The starting design was an antibody Fv modelled against the co-chaperonin GroES, resting on a surface made largely of loops and neighbouring strands.

Target sequence: MATATAHATKSATKSATKLQPLGDRVVIKPTPREEMTKSGIVLPDTAKEKPQEGTVIAVGPGRILDDGKREAMDVKQGQKVLYAKYAGTEFKVEGEDLLIVSQKDILAVVQD

Starting design: VH: EVTLKESGPALVKPTQTLTLTCTFSGFSLDDPITEVGWIRQPPGKALEWLANIDANDDKYYNPSLKNRLTISKDTSKNQVVLTMTNMDPVDTATYYCARRRFSKIDVWGQGTMVTVSS VL: DIQMTQSPSSLSASVGDRVTITCLASEDIDDRLAWYQQKPGKAPKLLIYAADRLHSGVPSRFSGSGSGTDYTLTISSLQPEDFATYYCQQTYTDLLTFGGGTKVEIK

Folding the sequences together gives this model.
């Protein structure tokens, strides 16, 4: 049974539900600075792998592999992740800034 | 409406330190995809990136100028400050403040001309 | 850091011509390339980001293409207001680099 939450959080989830990424793509809402978690994860200090925190809004079905099978997706809607800071494509849905990335650009799932 | 405005001296003597302030409005430097930074352009020459700062207070500098540059922010004033030490006449340029969001610089200030001469 | 080589450095063309400007990155930048237009005495303006996406309000005669290390800006039918200098820029890393610019002059 779903319970109503803060308007901004519910609005973002509702908007992204209408957007279904294809293949191995994942829709992410970047986490605002004041909501960022303190991460204990140490990643290489390179520009290509500099992490940014976000929340998974939608997950694609997985890309079709050379043998015809679907790649398993390692993330689920609602998870917090670290993604490569400059990866992906930005877009706006109902005033919300969202990002679509390939799964390869998701570096880690942030666990509680 | 998003705007950025550069302020600072129009004239600097050789060896002095240049301090430039970017005051911006229409956004806050408080989300992970936004950076504010500085690009310069000598008269008649190409654009040269100098430095960026993000919401996490991470700072990025042009490697060829890193020892001369310091970037900082004051989020309560919506300001980003660049200092550049040991100015030389070759540093004469228009200095732009600019906003980076995701993979693009989407808003530029009008620029401020800084002349370095005796 | 990633070096951007832009060519040509200048070109002359007539109104209505198709103009092509190229940008080479020193390594694969995964379509993280932007194009800017700058008119004399003005700040640059964003034209294209992510290699092929038009920024809001940019005329459709501008298009971007390419992948990997090789990128192209095309103006399909040059207009008098397109008389400007164009810059490419990689946005793949924290350490931003610009191409040297291409000045487009009308014959």
């Amino acid at each position: 049974m779903a319970t109503a939450t803060a308007h901004a959080t519910k609005s973002a989830t509702k908007s992204a539900t209408k957007l279904q990424p294809l293949g191995d793509r994942v829709v992410i809402k970047p986490t605002p600075r004041e909501e960022m978690t303190k991460s204990g994860i140490v990643l290489p200090d390179t520009a290509k792998e500099k992490p940014q925190e976000g929340t998974v809004i939608a997950v694609g079905p997985g890309r079709i592999l050379d043998d015809g099978k679907r790649e398993a997706m390692d993330v689920k809607q609602g998870q917090k992740v670290l993604y490569a800071k400059y990866a992906g494509t930005e877009f706006k849905v109902e005033g919300e800034d969202l990002l679509i990335v390939s799964q390869k650009d998701i570096l880690a799932v942030v666990q509680d | 409406e998003v705007t950025l405005k550069e302020s600072g001296p129009a004239l600097v003597k050789p060896t002095q330190t240049l301090t430039l302030t970017c005051t911006f409005s229409g956004f806050s430097l408080d989300d992970p995809i936004t950076e504010v930074g500085w690009i310069r352009q000598p008269p008649g020459k190409a654009l040269e990136w100098l430095a960026n700062i993000d919401a996490n207070d991470d700072k990025y500098y042009n490697p060829s100028l890193k020892n001369r540059l310091t970037i900082s922010k004051d989020t309560s004033k919506n300001q980003v400050v660049l200092t550049m030490t040991n100015m030389d006449p070759v540093d004469t340029a228009t200095y732009y403040c600019a906003r980076r969001r995701f993979s693009k610089i989407d808003v530029w200030g009008q620029g401020t001309m800084v002349t370095v001469s005796s | 850091d990633i070096q951007m080589t832009q060519s040509p450095s200048s070109l002359s063309a007539s109104v209505g011509d198709r103009v092509t400007i190229t940008c080479l990155a020193s390594e694969d930048i995964d379509d993280r390339l932007a194009w800017y237009q700058q008119k004399p005495g003005k700040a640059p303006k964003l034209l294209i980001y992510a290699a092929d996406r038009l920024h809001s309000g940019v005329p459709s005669r501008f298009s971007g293409s390419g992948s990997g290390t090789d990128y192209t800006l095309t103006i399909s039918s040059l207009q008098p207001e397109d008389f400007a200098t164009y810059y490419c820029q990689q946005t793949y890393t924290d350490l931003l680099t610009f191409g040297g610019g291409t000045k487009v002059e009308i014959k």

Every structure and every effect on binding described here came from a structure prediction model, and none was measured. Binder residues carry the prefix H: (heavy chain) or L: (light chain), target residues carry none, and numbering is sequential along each chain.

In CDR-H1, H:P32 and H:I33 lay against P30, while H:E35 formed a salt bridge with K85 and a hydrogen bond with Y86. CDR-H2 paired H:D54 with K85 and H:D58 with K50. CDR-H3 met Y86, E90, D97 and L99, and the light chain reached K48, K104 and the loop from Y86 to G88. Each variant made one swap in the best design so far, called the template, and was ranked against it.

The first variant, H:R100H, replaced a CDR-H3 arginine that lay against Y86. The swap was predicted to destabilize the complex and was not kept. The model could not place this variant reliably, so its contacts were unknown. Histidine is shorter and mostly neutral, and may have lacked the reach or charge that suited arginine beside an aromatic ring.

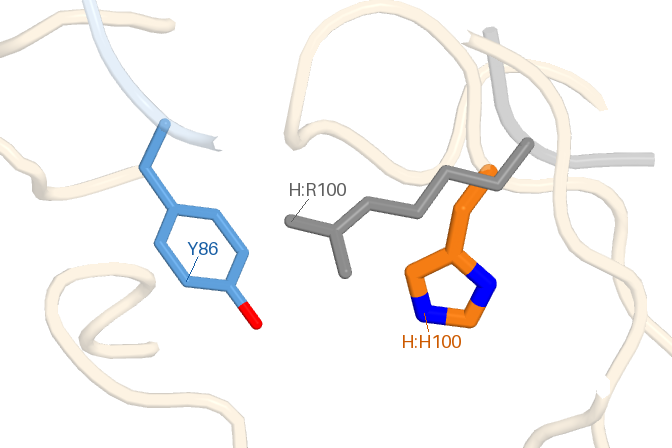
H:R100H beside target Y86, with the old side chain in gray, the new one in orange and the target in blue. Dashes in these pictures mark polar contacts in a single prediction; the text follows the consensus of the predictions, so the two can differ.

H:N56Y changed a CDR-H2 asparagine that touched M36. This variant scored above the starting design and became the template. The tyrosine lay against R33, M36 and Q52, and hydrogen-bonded to Q52 and the backbone of T31. Nearby, H:P32 lost contact with Q52, H:A55 lost its backbone hydrogen bond to R33, and H:D31 came near the like-charged D97. A broad ring with a polar tip probably outweighed these costs by engaging both the nonpolar and the polar parts of this patch.

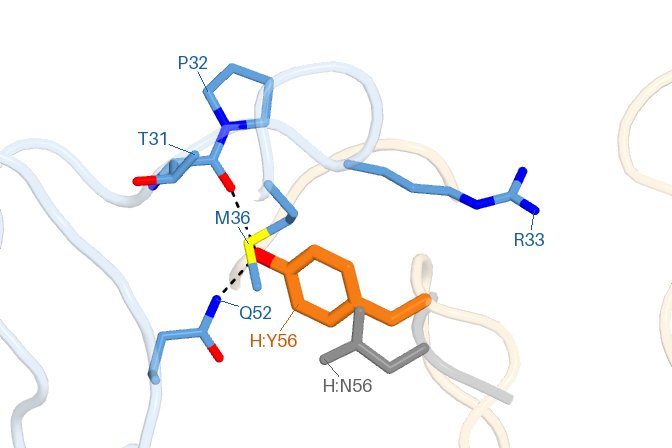
H:N56Y with target T31, P32, R33, M36 and Q52.

H:Y56D put a short acid in place of the tyrosine that spanned T31, R33, M36 and Q52. It was predicted to be very harmful, and the tyrosine stayed. No dependable binding mode emerged. Although an acid might have paired with R33, that possibility apparently did not make up for removing the ring.

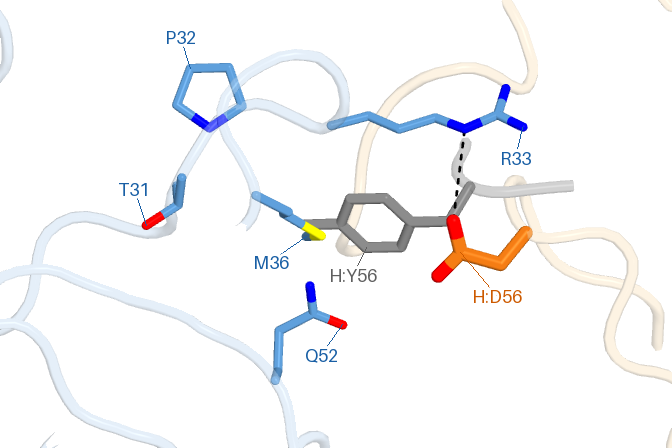
H:Y56D with target T31, P32, R33, M36 and Q52.

H:Y56E offered a longer acid to the same patch around R33 and Q52. The variant scored far below the template and was dropped. Its placement on the target was also uncertain, and the result suggested that extra reach did not make a carboxylate a substitute for tyrosine.

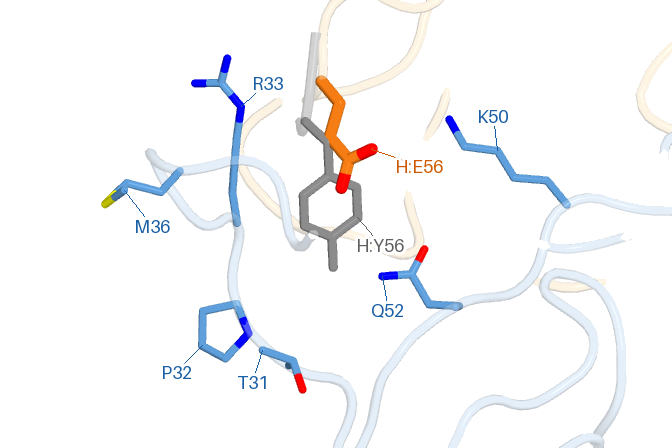
H:Y56E among target T31, R33, M36, K50 and Q52.

H:R100I exchanged the arginine beside Y86 for a branched hydrophobic residue. The swap was predicted to destabilize the complex strongly, so arginine was retained. There was no trustworthy structure to inspect. Taken with the histidine result, this suggested that the position needed length, positive charge or both, and that nonpolar surface alone was insufficient.

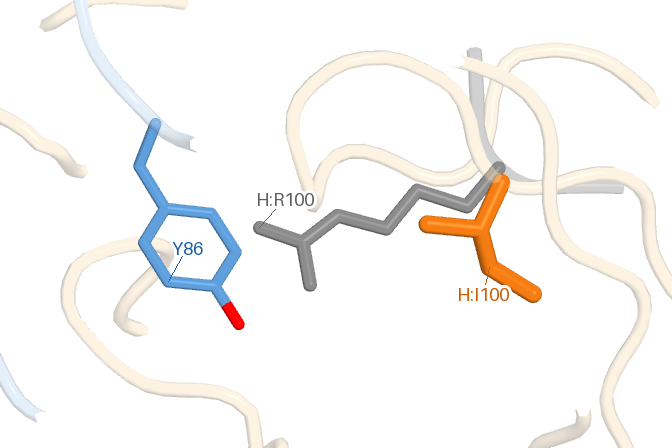
H:R100I beside target Y86.

In CDR-H1, H:I33L altered an isoleucine that touched P30 and D97 in the template. It was predicted to be helpful and was carried forward alongside H:N56Y. Leucine kept those contacts and also reached L99. The two side chains are isomers, so the gain probably came from shape: branching farther from the backbone may have brought a methyl group closer to the target's strands.

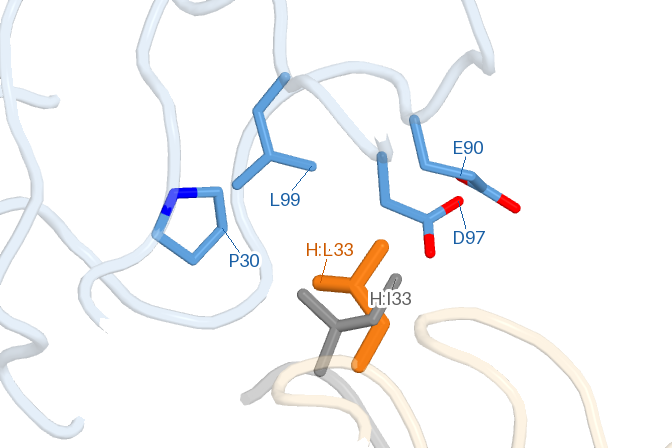
H:I33L with target P30, E90, D97 and L99.

H:Y56D was then made in the updated template, where the tyrosine touched target P32 as well as T31, R33, M36 and Q52. The variant scored far below that template and was set aside. Once more the model found no reliable arrangement, which suggested that H:L33 could not compensate for the missing tyrosine.

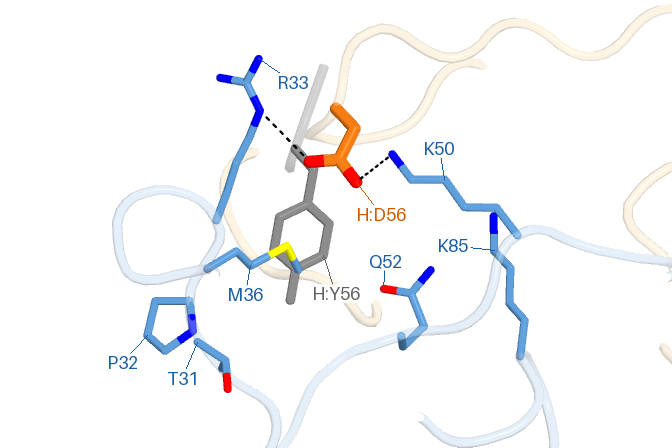
H:Y56D with target T31, P32, R33, M36, K50, Q52 and K85.

H:P32K replaced the CDR-H1 proline resting on P30 with a long, charged side chain. Strong destabilization was predicted, and the template was unchanged. The modelled complex was too uncertain to assign contacts. Proline restricts the backbone and offers a compact nonpolar surface, and losing either property could have unsettled this loop.

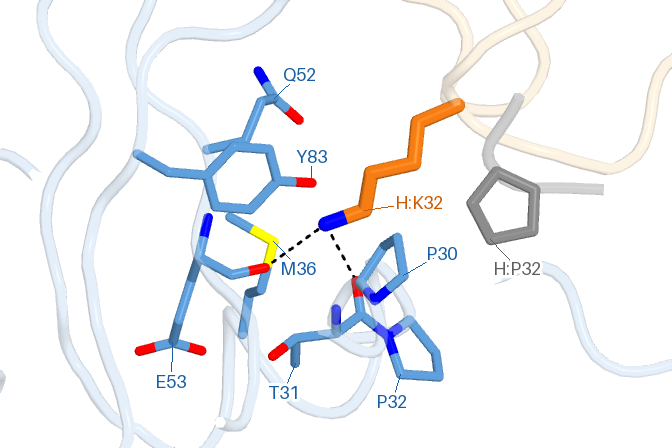
H:P32K near target P30, T31, Q52, E53 and Y83.

L:D30E lengthened a CDR-L1 aspartate that only grazed K104 in the template. The swap was predicted to be harmless but brought no gain, and it was not adopted. Glutamate made no consistent contact with the target, probably because this position lay at the margin of the interface, where either acid could remain in solvent.

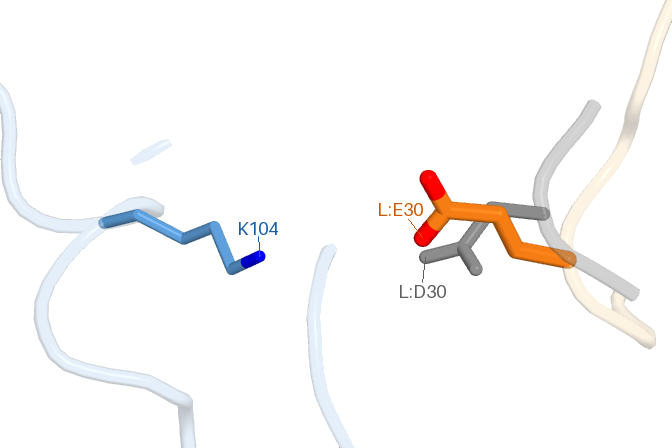
L:D30E beside target K104.

H:Y56N restored the starting asparagine in place of the tyrosine that hydrogen-bonded to T31 and Q52. It scored far below the template, which kept its tyrosine. Asparagine made only glancing contact with R33, M36 and Q52. Its amide can form hydrogen bonds, but the side chain seemed too small to cover this patch.

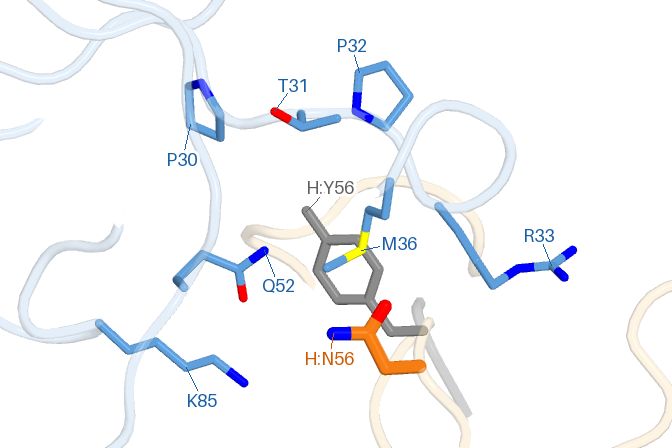
H:Y56N among target T31, P32, R33, M36 and Q52.

At the adjacent CDR-H2 position, H:A55W enlarged an alanine that just brushed R33. The swap was predicted to be harmful and was not kept. Tryptophan lay against Q52 and K85, L:D94 gained a salt bridge with K85 and a hydrogen bond to Y86, and H:D31 no longer sat near D97. These apparently favorable changes did not explain the result.

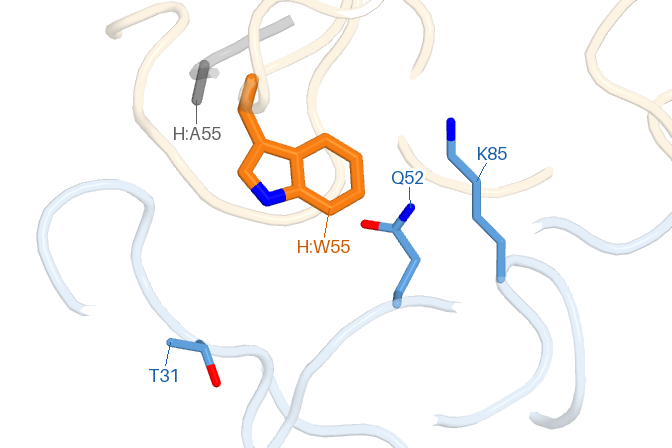
H:A55W with target T31, Q52 and K85.

L:R32W removed a CDR-L1 arginine that hydrogen-bonded to the Y86 backbone and lay against A87. This was predicted to destabilize the complex greatly, and arginine remained. The variant's binding mode was unresolved. A rigid, neutral indole may have been unable to follow the target's loop backbone as the flexible, charged arginine did.

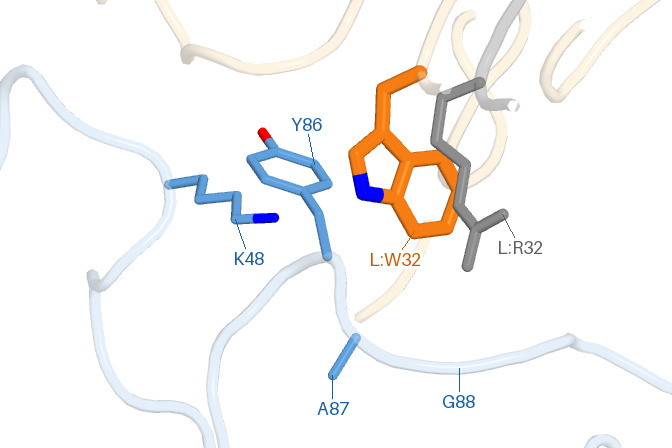
L:R32W with target K48, Y86, A87 and G88.

H:Y56Q placed a longer amide where tyrosine contacted T31, P32, R33, M36 and Q52. It was predicted to be very harmful and was discarded. Glutamine kept only the contact with M36. Elsewhere, H:P32 gained contact with target P32, and H:R101 no longer lay near the like-charged K92. As with asparagine, a polar end without a ring appeared unable to reproduce tyrosine's interactions.

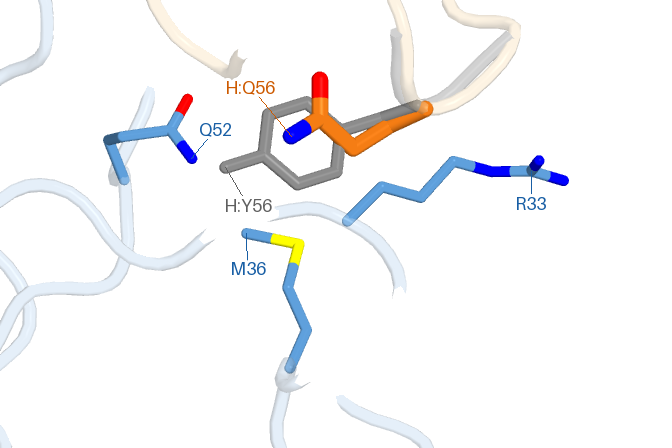
H:Y56Q with target R33, M36 and Q52, the old binder laid onto the new pose.

In CDR-H3, H:F102P replaced a phenylalanine that contacted L99 and the whole stretch from Y86 to E90. The swap was predicted to stabilize the complex and joined H:N56Y and H:I33L in the template. Proline touched only Y86. L:R32 gained a salt bridge with E49, H:E35 lost its bridge with K85, and H:R101 was no longer close to K92. The smaller footprint did not itself explain the gain. Proline may have favored a useful loop conformation or allowed the surrounding charges to settle better.

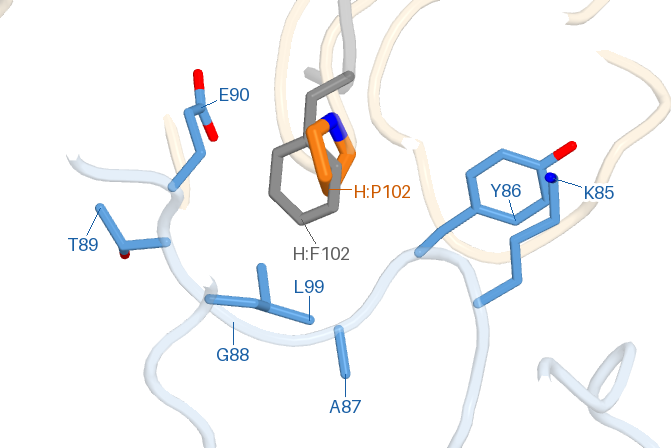
H:F102P with target K85 through E90 and L99.

H:Y56A cut the tyrosine engaging T31, R33, M36 and Q52 back to a methyl group. The variant scored below the new template and was not retained. Alanine touched only R33. H:E35 regained its salt bridge with K85 and H:Y60 hydrogen-bonded to the same lysine, while H:L33 and H:R101 lost their interactions with D97. Loss of the tyrosine's contacts again seemed the likely cost. The drop was smaller than with the acids and amides, but the different template prevented a direct comparison.

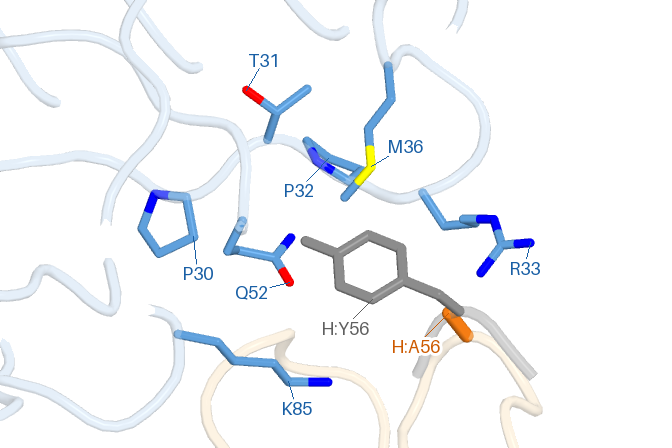
H:Y56A among target T31, R33, M36, Q52 and K85.

L:T93D introduced an acid in CDR-L3, where threonine made only faint contact with Y86. It scored about level with the template, so threonine was kept. Aspartate likewise only skimmed Y86. Around E90, H:P102 gained a contact and H:S103 a hydrogen bond, while H:R101 lost its salt bridge. These shifts may have balanced out, with the swapped side chain contributing little.

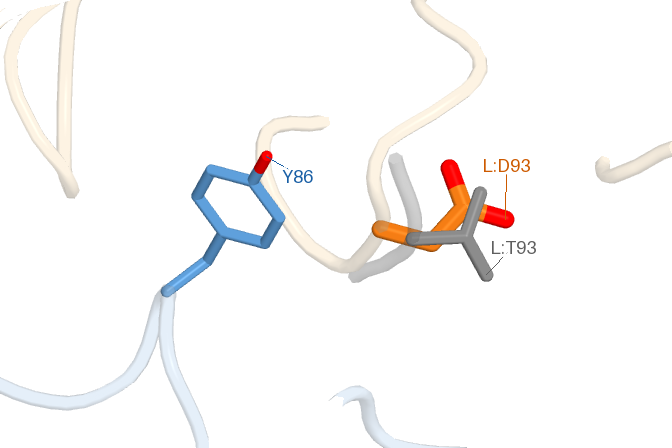
L:T93D beside target Y86.

The best design overall was H:I33L + H:N56Y + H:F102P. It scored far above the starting design, although its interface was predicted with only moderate confidence.

Final design: VH: EVTLKESGPALVKPTQTLTLTCTFSGFSLDDPLTEVGWIRQPPGKALEWLANIDAYDDKYYNPSLKNRLTISKDTSKNQVVLTMTNMDPVDTATYYCARRRPSKIDVWGQGTMVTVSS VL: DIQMTQSPSSLSASVGDRVTITCLASEDIDDRLAWYQQKPGKAPKLLIYAADRLHSGVPSRFSGSGSGTDYTLTISSLQPEDFATYYCQQTYTDLLTFGGGTKVEIK

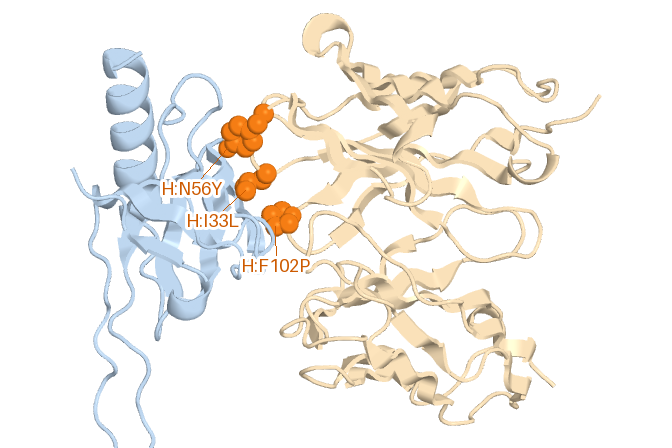
The whole final complex, with the target in pale blue, the binder in pale orange and the side chains from H:I33L + H:N56Y + H:F102P as orange spheres.

The predictions most clearly favored tyrosine at H:56, with its ring against R33, M36 and Q52 and hydrogen bonds to T31 and Q52. They also favored compact nonpolar residues over P30, namely proline at H:32 and leucine at H:33, and proline over phenylalanine at H:102. Arginine was preferred at H:100 beside Y86 and at L:32 beside A87. Around these positions, the modelled interface paired binder acids with K48, K50, K85 and K104, and basic CDR-H3 residues with E90 and D97, although most of these pairs were not tested by a swap. L:30 and L:93 tolerated the acids tried without benefit.

The swaps to avoid, by these predictions, were acids, amides or alanine at H:56, histidine or isoleucine at H:100, lysine at H:32, and tryptophan at H:55 or L:32. Added bulk and broader contact were not reliable guides, and the modelled surface appeared to reward side chains whose shape and polarity matched each local patch.